Q: The target is a PTS family porter, phosphocarrier protein HPr, from Bacteroidota: MIPYATSNDIARCKRVIERQLRKHSIVVDSKELDKLTIEIMDLAYAKGGSYSDKTIEQFAKVYIANFRL

The starting binder is an antibody Fv: VH: EVQLLESGGGLVQPGGSLRLSCAASGFTLSSDDMSWVRQAPGKGLEWVSSIDFIEGSIYYADSVKGRFTISRDNSKNTLYLQMNSLRAEDTAVYYCARAGFQFRGGFFNFDVWGQGTTVTVSS VL: QAVLTQPASLSASPGASASLTCTLRSGFSVGDLSIYWYQQKPGSPPQYLLRYRSDSSKQQGSGVPSRFSGSKDASANAGILLISGLQSEDEADYYCMILHNNIYVFGGGTKLTVL

Predicted starting complex, target first:
Amino acid sequence: MIPYATSNDIARCKRVIERQLRKHSIVVDSKELDKLTIEIMDLAYAKGGSYSDKTIEQFAKVYIANFRL
Amino acid sequence: EVQLLESGGGLVQPGGSLRLSCAASGFTLSSDDMSWVRQAPGKGLEWVSSIDFIEGSIYYADSVKGRFTISRDNSKNTLYLQMNSLRAEDTAVYYCARAGFQFRGGFFNFDVWGQGTTVTVSS
Amino acid sequence: QAVLTQPASLSASPGASASLTCTLRSGFSVGDLSIYWYQQKPGSPPQYLLRYRSDSSKQQGSGVPSRFSGSKDASANAGILLISGLQSEDEADYYCMILHNNIYVFGGGTKLTVL
């Protein structure tokens, strides 16, 4: 369970992550996108204590860099 | 092999300046949170400063704000700490450390440390 | 006033258990934070041991024996490092750490003596 995340937070962060994946022509299924969303939100909370779109986007960019390698 | 190597320590008088370097190898320095952590003789660890991977945002401990400047040179894969207006209480071993996260084998734990470089501030 | 407070020293016998505490200052809640633990032996940089936030969010450092474990005492607002089956090589300094709002903070450290 990600701390203090509402269902609206999860949906918003999922959209941010999905947009970044699409920019890089990466397609993941819905279950994998859900898992990735929770993982990135957990990292964002651990670092900065919030789920801002900017922070989520930057973690998504790091995921994408590691995905291709 | 992932490694960090600090240099630039030495003996300096109070009020003086010193620049520490940390050469990184085996990973791209700008992809992780990078920190300076110091340890005074016989004392505990004190976090000094970080530069993060998000936007290169910079954070300082209150004890060094206004006197120390962290920076990096991505072309040399090197982290720096410019230390000005040095005081006796700045005497310490200065470590360079990487805080990795889950995509890179960690969760912001300091997983790579250098051997440290010693700064002595004495009249 | 320190954000993290650790006892300065602790002694325990070989084969016994040691429980090292890391108490957060009022204004911080242990339940919200990961508590990171490091071991340091003389002349060496610290080495990462483990992280504990909850039973579902924790990580053992690479090569760290399972006799090292993390937990929390919510009523004391504290993180705990448990070392069971103490061995002589466990004699070291132990530091807790948190990451909070992009700021890393270490505790003062505990010197563990194994006698």
């Amino acid at each position: 369970m990600i701390p203090y995340a509402t269902s609206n937070d999860i949906a918003r962060c999922k959209r941010v992550i999905e947009r970044q994946l699409r920019k890089h022509s990466i397609v993941v299924d819905s279950k994998e996108l859900d898992k990735l969303t929770i993982e990135i939100m957990d990292l964002a909370y651990a670092k900065g204590g919030s789920y801002s779109d900017k922070t989520i986007e930057q973690f998504a960019k790091v995921y994408i860099a590691n995905f291709r390698l | 092999e992932v490694q960090l190597l600090e240099s630039g320590g030495g003996l300096v008088q109070p009020g003086g300046s010193l620049r520490l370097s940390c050469a990184a190898s085996g990973f791209t320095l700008s992809s992780d949170d990078m920190s300076w952590v110091r340890q005074a003789p016989g004392k505990g660890l004190e976090w000094v400063s970080s530069i993060d991977f998000i936007e290169g945002s910079i954070y300082y401990a209150d004890s060094v704000k206004g006197r120390f400047t962290i920076s990096r040179d991505n072309s040399k894969n090197t982290l720096y700490l410019q230390m000005n207006s040095l005081r006796a209480e700045d005497t310490a071993v200065y470590y360079c450390a990487r805080a990795g996260f889950q995509f890179r084998g960690g969760f912001f734990n300091f997983d790579v440390w250098g051997q440290g470089t010693t700064v002595t501030v004495s009249s | 006033q320190a954000v993290l407070t650790q006892p300065a020293s602790l002694s325990a016998s070989p084969g016994a258990s040691a429980s090292l505490t890391c108490t957060l200052r009022s204004g911080f809640s242990v339940g919200d934070l990961s508590i990171y633990w490091y071991q340091q032996k003389p002349g060496s940089p610290p080495q990462y041991l483990l992280r504990y936030r909850s039973d579902s969010s924790k990580q053992q450092g690479s090569g760290v024996p399972s006799r090292f474990s993390g937990s929390k005492d919510a009523s004391a607002n504290a993180g705990i490092l448990l070392i069971s089956g103490l061995q002589s090589e466990d004699e070291a300094d132990y530091y807790c750490m948190i990451l909070h709002n992009n700021i890393y903070v270490f505790g003062g450290g505990t010197k563990l003596t194994v006698l």

How does it sit?

A: With each chain numbered sequentially, heavy-chain Asp33 and Asp52 form salt bridges with target Lys47, and light-chain Asn102 hydrogen-bonds to it. Heavy-chain Phe53, Phe101, Phe103, Phe107 and Phe108 cover a helical surface that includes target Leu43, Ala46, Phe59 and Val62. All structures and outcomes here come from computer predictions, not laboratory measurements.

Q: What does swapping heavy-chain Arg104 to Trp do?

A: The predicted effect is positive, and this variant becomes the baseline. Arginine has no stable contact, whereas tryptophan lies against target Leu36, Glu39 and Tyr63, with a backbone hydrogen bond to Glu39. Its broad ring probably extends the buried nonpolar surface.

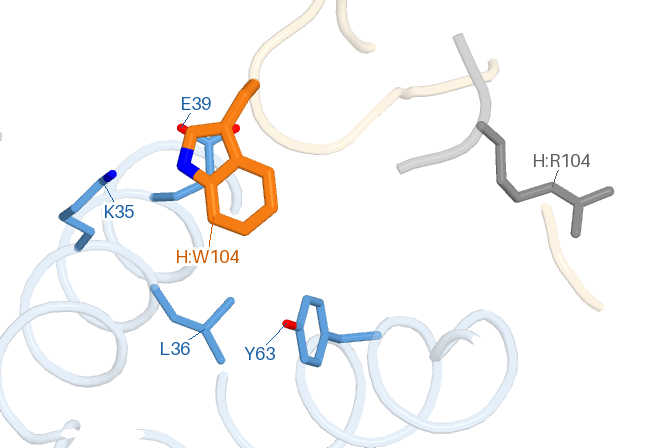
Heavy-chain Arg104 to Trp, with the old side chain gray, the new one orange, and target Lys35, Leu36, Glu39 and Tyr63 blue. Only one of the repeated predictions is pictured each time, with dashes for its possible hydrogen bonds; the text follows the consensus of the predictions, so the two can differ.

Q: And heavy-chain Phe107 to Tyr?

A: That is a large predicted loss. Phenylalanine rests on target Leu43 and Ala46, but the tyrosine variant cannot be placed reliably, so there are no new contacts to explain the result.

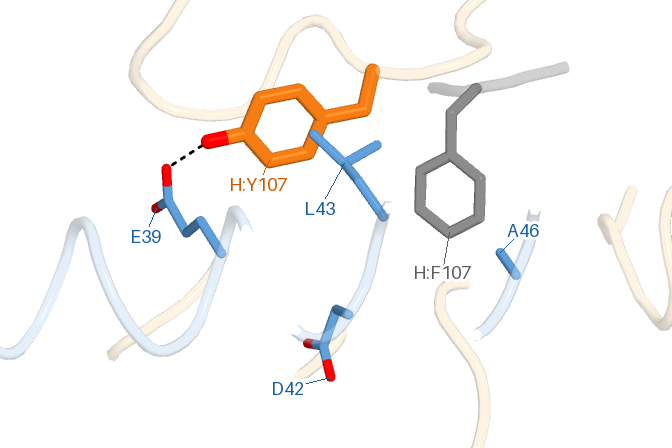
Heavy-chain Phe107 to Tyr, with target Glu39, Asp42, Leu43 and Ala46.

Q: How about heavy-chain Gln102 to Phe?

A: It ranks worse. Glutamine only grazes target Glu39, while phenylalanine reaches target Leu43 and Tyr63. However, heavy-chain Phe103 loses target Leu43 and heavy-chain Trp104 loses target Leu36, suggesting that the extra ring competes with its neighbors.

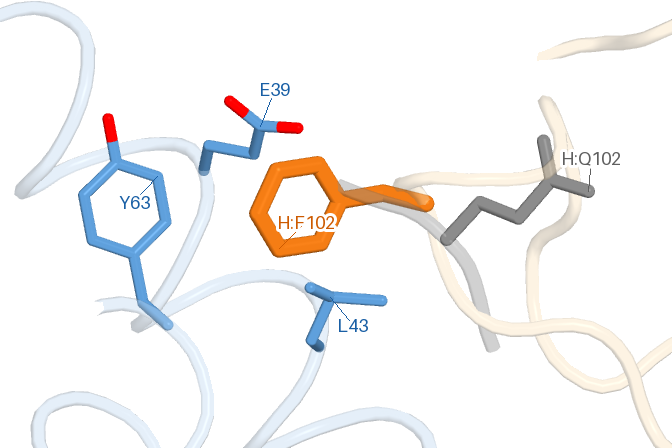
Heavy-chain Gln102 to Phe, with target Glu39, Leu43 and Tyr63.

Q: What about heavy-chain Glu55 to Asp?

A: It gives a predicted gain and joins Trp104 in the baseline. Both acids form a salt bridge with target Lys54. The shorter one may let the loop settle more closely, since heavy-chain Asp33 now packs against target Lys47, and heavy-chain Phe107 against target Asp42.

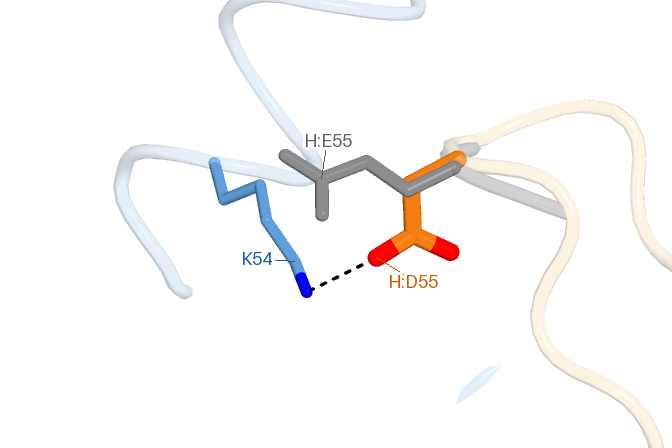
Heavy-chain Glu55 to Asp, with target Lys54.

Q: What happens with light-chain Ser57 to Asn?

A: The predicted effect is negative. Serine makes no lasting contact, and asparagine merely brushes target Asp42. The cost may be indirect, as heavy-chain Ile54 loses its backbone hydrogen bond to target Gln58.

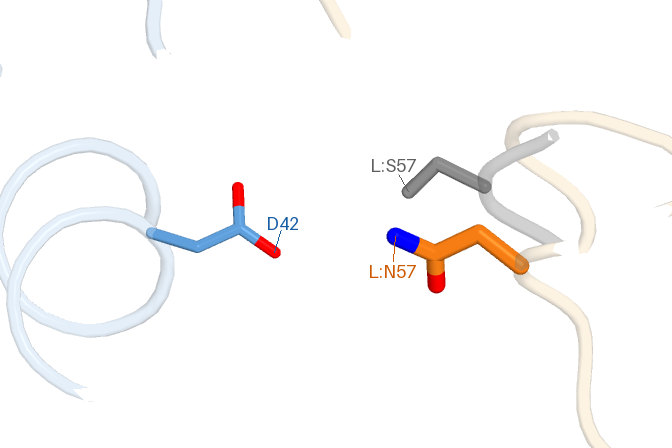
Light-chain Ser57 to Asn, with target Asp42.

Q: Suppose heavy-chain Phe107 to Tyr comes with light-chain Asn101 to Lys?

A: By the model, that variant is far less likely to bind. The binder shifts, and Tyr107 trades target Asp42 and Ala46 for Tyr63. Lys101 makes a backbone hydrogen bond with target Ala46, where asparagine only skims nearby residues. Heavy-chain Phe53 comes off target Lys47 and Phe59, which probably outweighs the new contacts.

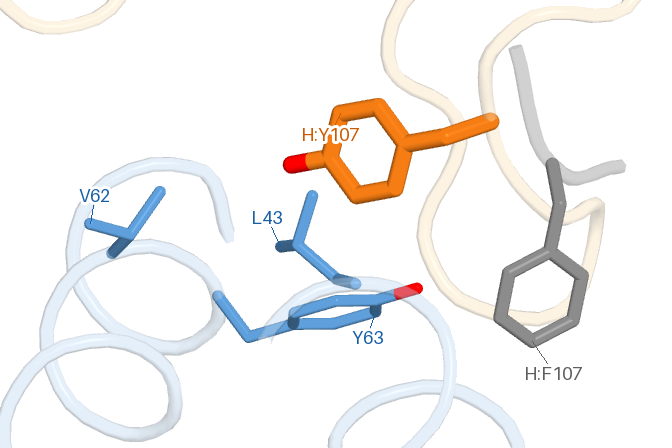
Heavy-chain Phe107 to Tyr, with target Leu43, Val62 and Tyr63.

Q: What if heavy-chain Trp104 goes back to Arg?

A: It ranks far worse. The ring's packing and the backbone hydrogen bond disappear. Arginine finds a salt bridge with target Glu32 but also sits near the like charge of target Lys35, apparently a poor exchange.

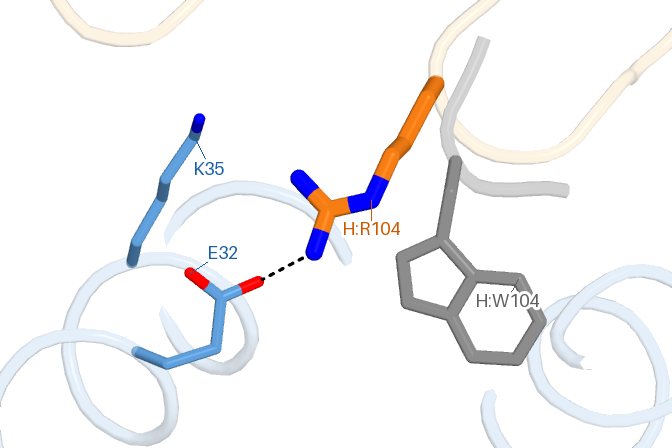
Heavy-chain Trp104 to Arg, with target Glu32 and Lys35.

Q: How do heavy-chain Ile58 to Thr, light-chain Leu33 to Phe and light-chain Ser34 to Phe fare together?

A: They bring a predicted loss. Phe34 gains a contact with target Ala46 that serine lacks, while the other two positions have no stable contact before or after. The contacts do not explain the loss.

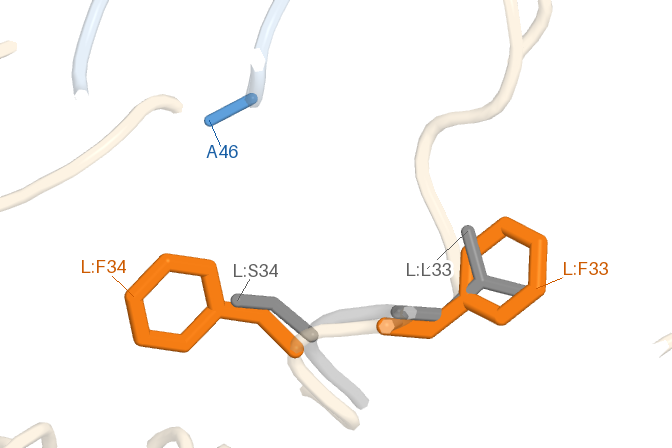
Light-chain Ser34 to Phe and Leu33 to Phe, with target Ala46.

Q: And heavy-chain Asp33 to Gln with heavy-chain Ile54 to Ser?

A: The predicted effect is strongly negative. Neutral glutamine gives up the salt bridge to target Lys47. Serine hydrogen-bonds to target Gln58 but lacks isoleucine's packing against it and Lys47, and heavy-chain Asp55 loses its salt bridge too. Either swap could be responsible.

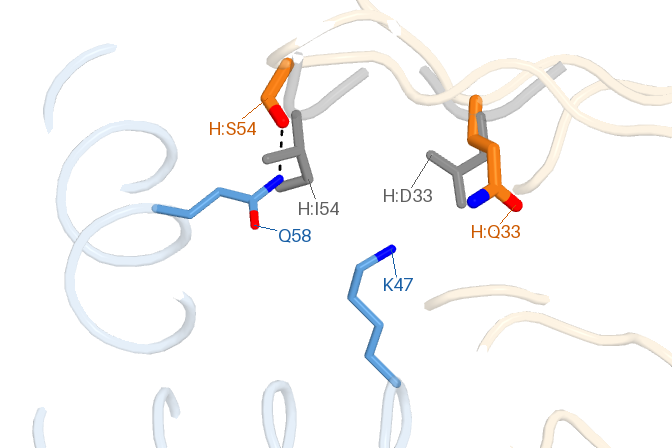
Heavy-chain Ile54 to Ser and Asp33 to Gln, with target Lys47 and Gln58.

Q: What about Thr28 to Ser, Asp55 to Glu and Trp104 to Arg, all heavy-chain swaps?

A: That variant ranks far worse. Position 28 stays off the target, Glu55 keeps the bridge to target Lys54, and Arg104 replaces none of tryptophan's contacts. Undoing both earlier gains is the likely cause.

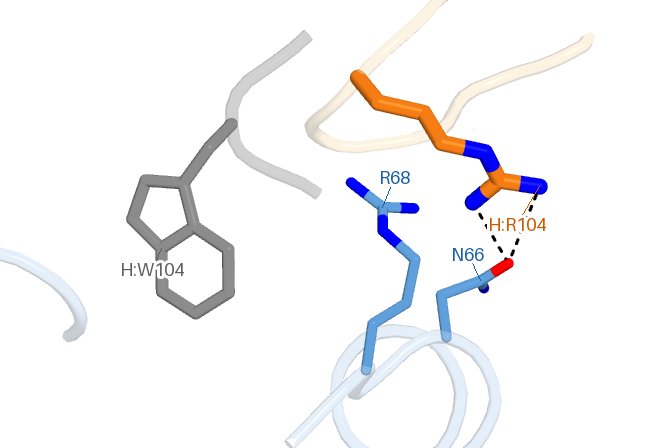
Heavy-chain Trp104 to Arg, with target Asn66 and Arg68.

Q: What comes of heavy-chain Gln102 to Lys, heavy-chain Phe107 to Tyr and light-chain Asn101 to Lys?

A: Together they give a predicted gain, and all three enter the baseline. Tyr107 keeps phenylalanine's packing with target Asp42 and Leu43, leaves Ala46, and adds packing and a hydrogen bond with Glu39. Both lysines, like the residues they replace, only skim the target.

The same variant without heavy-chain Lys102 ranks far worse, so that swap matters in this combination. Its positive charge near target Glu39 may help seat the tyrosine, though its faint contact cannot establish that.

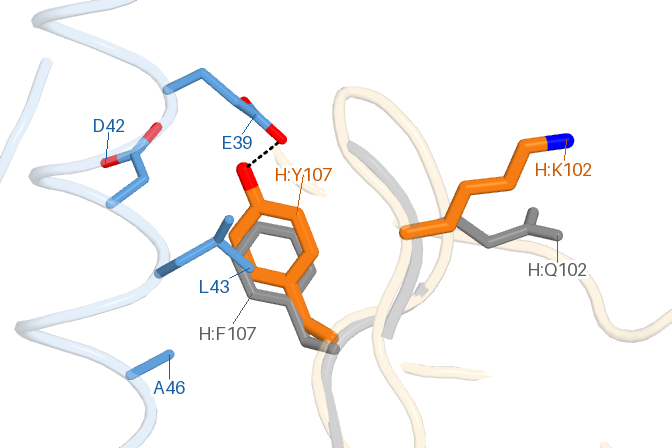
Heavy-chain Phe107 to Tyr and Gln102 to Lys, with target Glu39, Asp42, Leu43 and Ala46.

Q: And heavy-chain Asp33 to Tyr with light-chain Leu99 to Gly?

A: The predicted loss is large, and no reliable placement emerges. In the baseline, Asp33 pairs with the charge of target Lys47 while Leu99 packs against it. Removing both plausibly dismantles that pocket, but their shares cannot be separated.

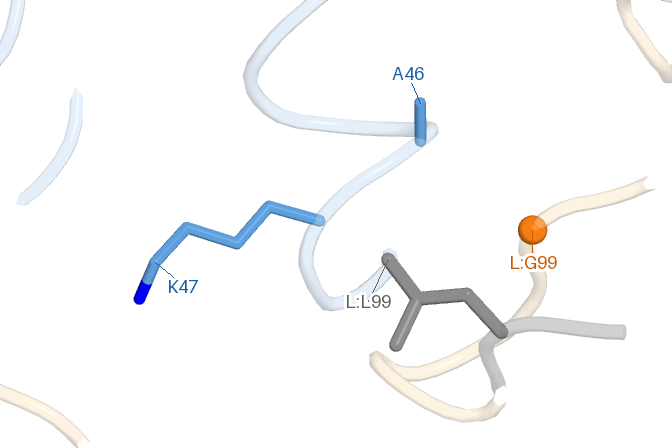
Light-chain Leu99 to Gly, with target Ala46 and Lys47.

Q: What does heavy-chain Asp32 to Tyr do?

A: The model makes it far less likely to bind. Aspartate has no stable contact, and tyrosine just reaches target Asn66. Yet the binder shifts, and heavy-chain Phe53 and Ile54 lose target Lys47, so bulk at the rim seems to disturb the core.

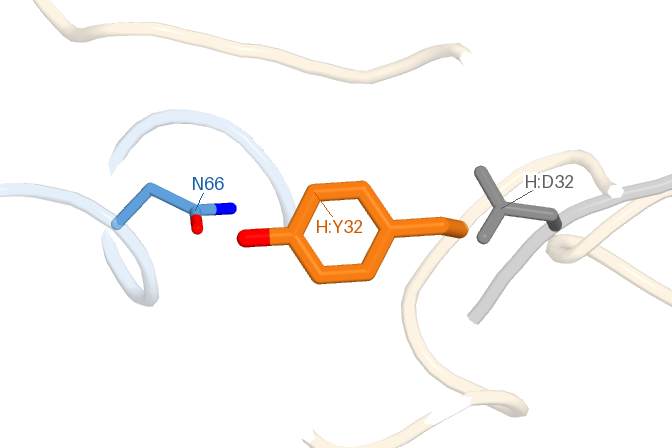
Heavy-chain Asp32 to Tyr, with target Asn66.

Q: How about light-chain Leu33 to Phe with light-chain Ser57 to Asn?

A: The pair ranks worse. Position 33 stays out of contact, Asn57 again grazes target Asp42, and heavy-chain Phe108 loses target Ala46. This fits the loss from Asn57 alone and leaves Phe33's role unclear.

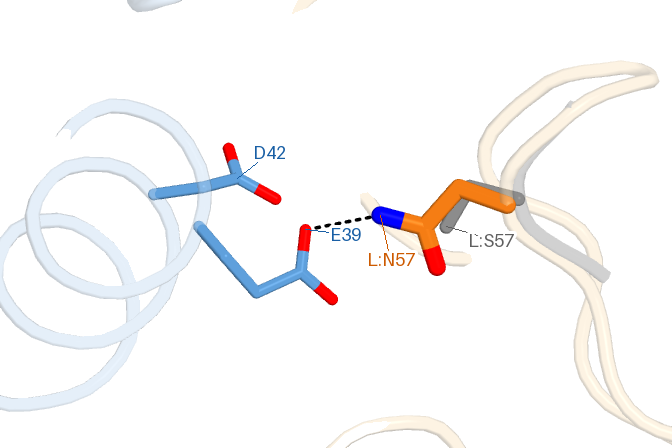
Light-chain Ser57 to Asn, with target Glu39 and Asp42.

Q: What about heavy-chain Ile54 to Arg with heavy-chain Tyr107 to Glu?

A: The predicted effect is negative. Arginine puts a positive charge beside target Lys47, where isoleucine offers nonpolar packing. Glutamate puts a negative charge beside target Glu39, where tyrosine offers a hydrogen bond. Repulsion at either site could explain it.

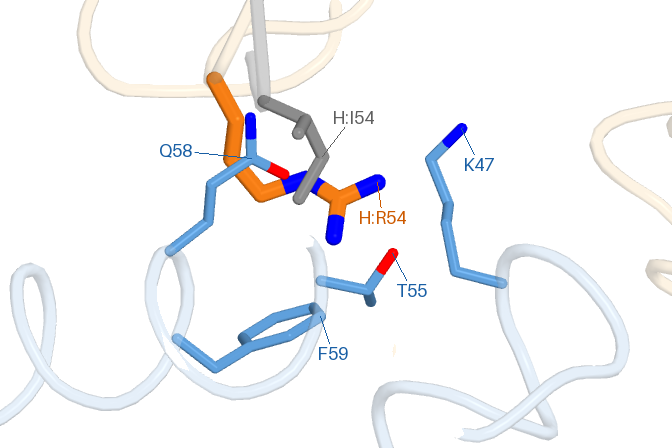
Heavy-chain Ile54 to Arg, with target Lys47, Thr55, Gln58 and Phe59.

Q: And heavy-chain Ser57 to Asn with light-chain Ser34 to Phe?

A: This variant ranks better and becomes the baseline. Neither residue at heavy-chain 57 holds a contact. Phe34, unlike serine, covers target Ala46, which heavy-chain Phe108 releases. A ring suits that small nonpolar side chain, but the same contact appears in an earlier losing variant, so neither swap earns sole credit.

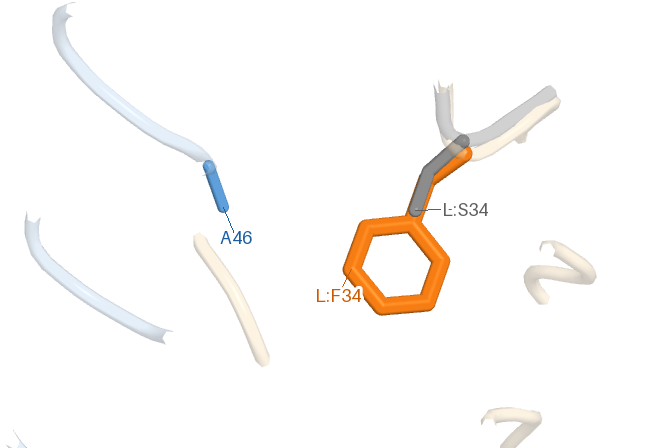
Light-chain Ser34 to Phe, with target Ala46.

Q: Which design is best overall?

A: That latest baseline, which ranks far better than the start: VH: EVQLLESGGGLVQPGGSLRLSCAASGFTLSSDDMSWVRQAPGKGLEWVSSIDFIDGNIYYADSVKGRFTISRDNSKNTLYLQMNSLRAEDTAVYYCARAGFKFWGGYFNFDVWGQGTTVTVSS VL: QAVLTQPASLSASPGASASLTCTLRSGFSVGDLFIYWYQQKPGSPPQYLLRYRSDSSKQQGSGVPSRFSGSKDASANAGILLISGLQSEDEADYYCMILHKNIYVFGGGTKLTVL

It carries heavy-chain Asp55, Asn57, Lys102, Trp104 and Tyr107, plus light-chain Phe34 and Lys101.

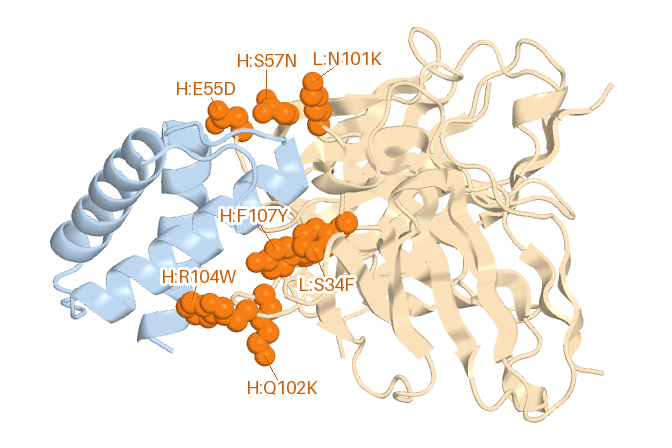
The whole final complex, with the target pale blue, the binder pale orange, and side chains that differ from the start as orange spheres.

Q: So what does this target want from a binder?

A: The predictions favor enclosing target Lys47 with acids at heavy-chain 33 and 52, nonpolar side chains at heavy-chain 53 and 54 and light-chain 99, and hydrogen bonds from light-chain Asn102. Opposite target Lys54, they prefer aspartate to glutamate at heavy-chain 55.

They also favor aromatic cover over the helices, from heavy-chain Phe101, Phe103, Phe108 and, most clearly, Trp104. Tyrosine at heavy-chain 107 is favored only alongside heavy-chain Lys102 and light-chain Lys101, and light-chain Phe34 only in its pairing with heavy-chain Asn57.

They argue against stripping the pocket around target Lys47, placing like charges beside target Lys47 or Glu39, adding rings at heavy-chain 32 or 102, and putting asparagine at light-chain 57.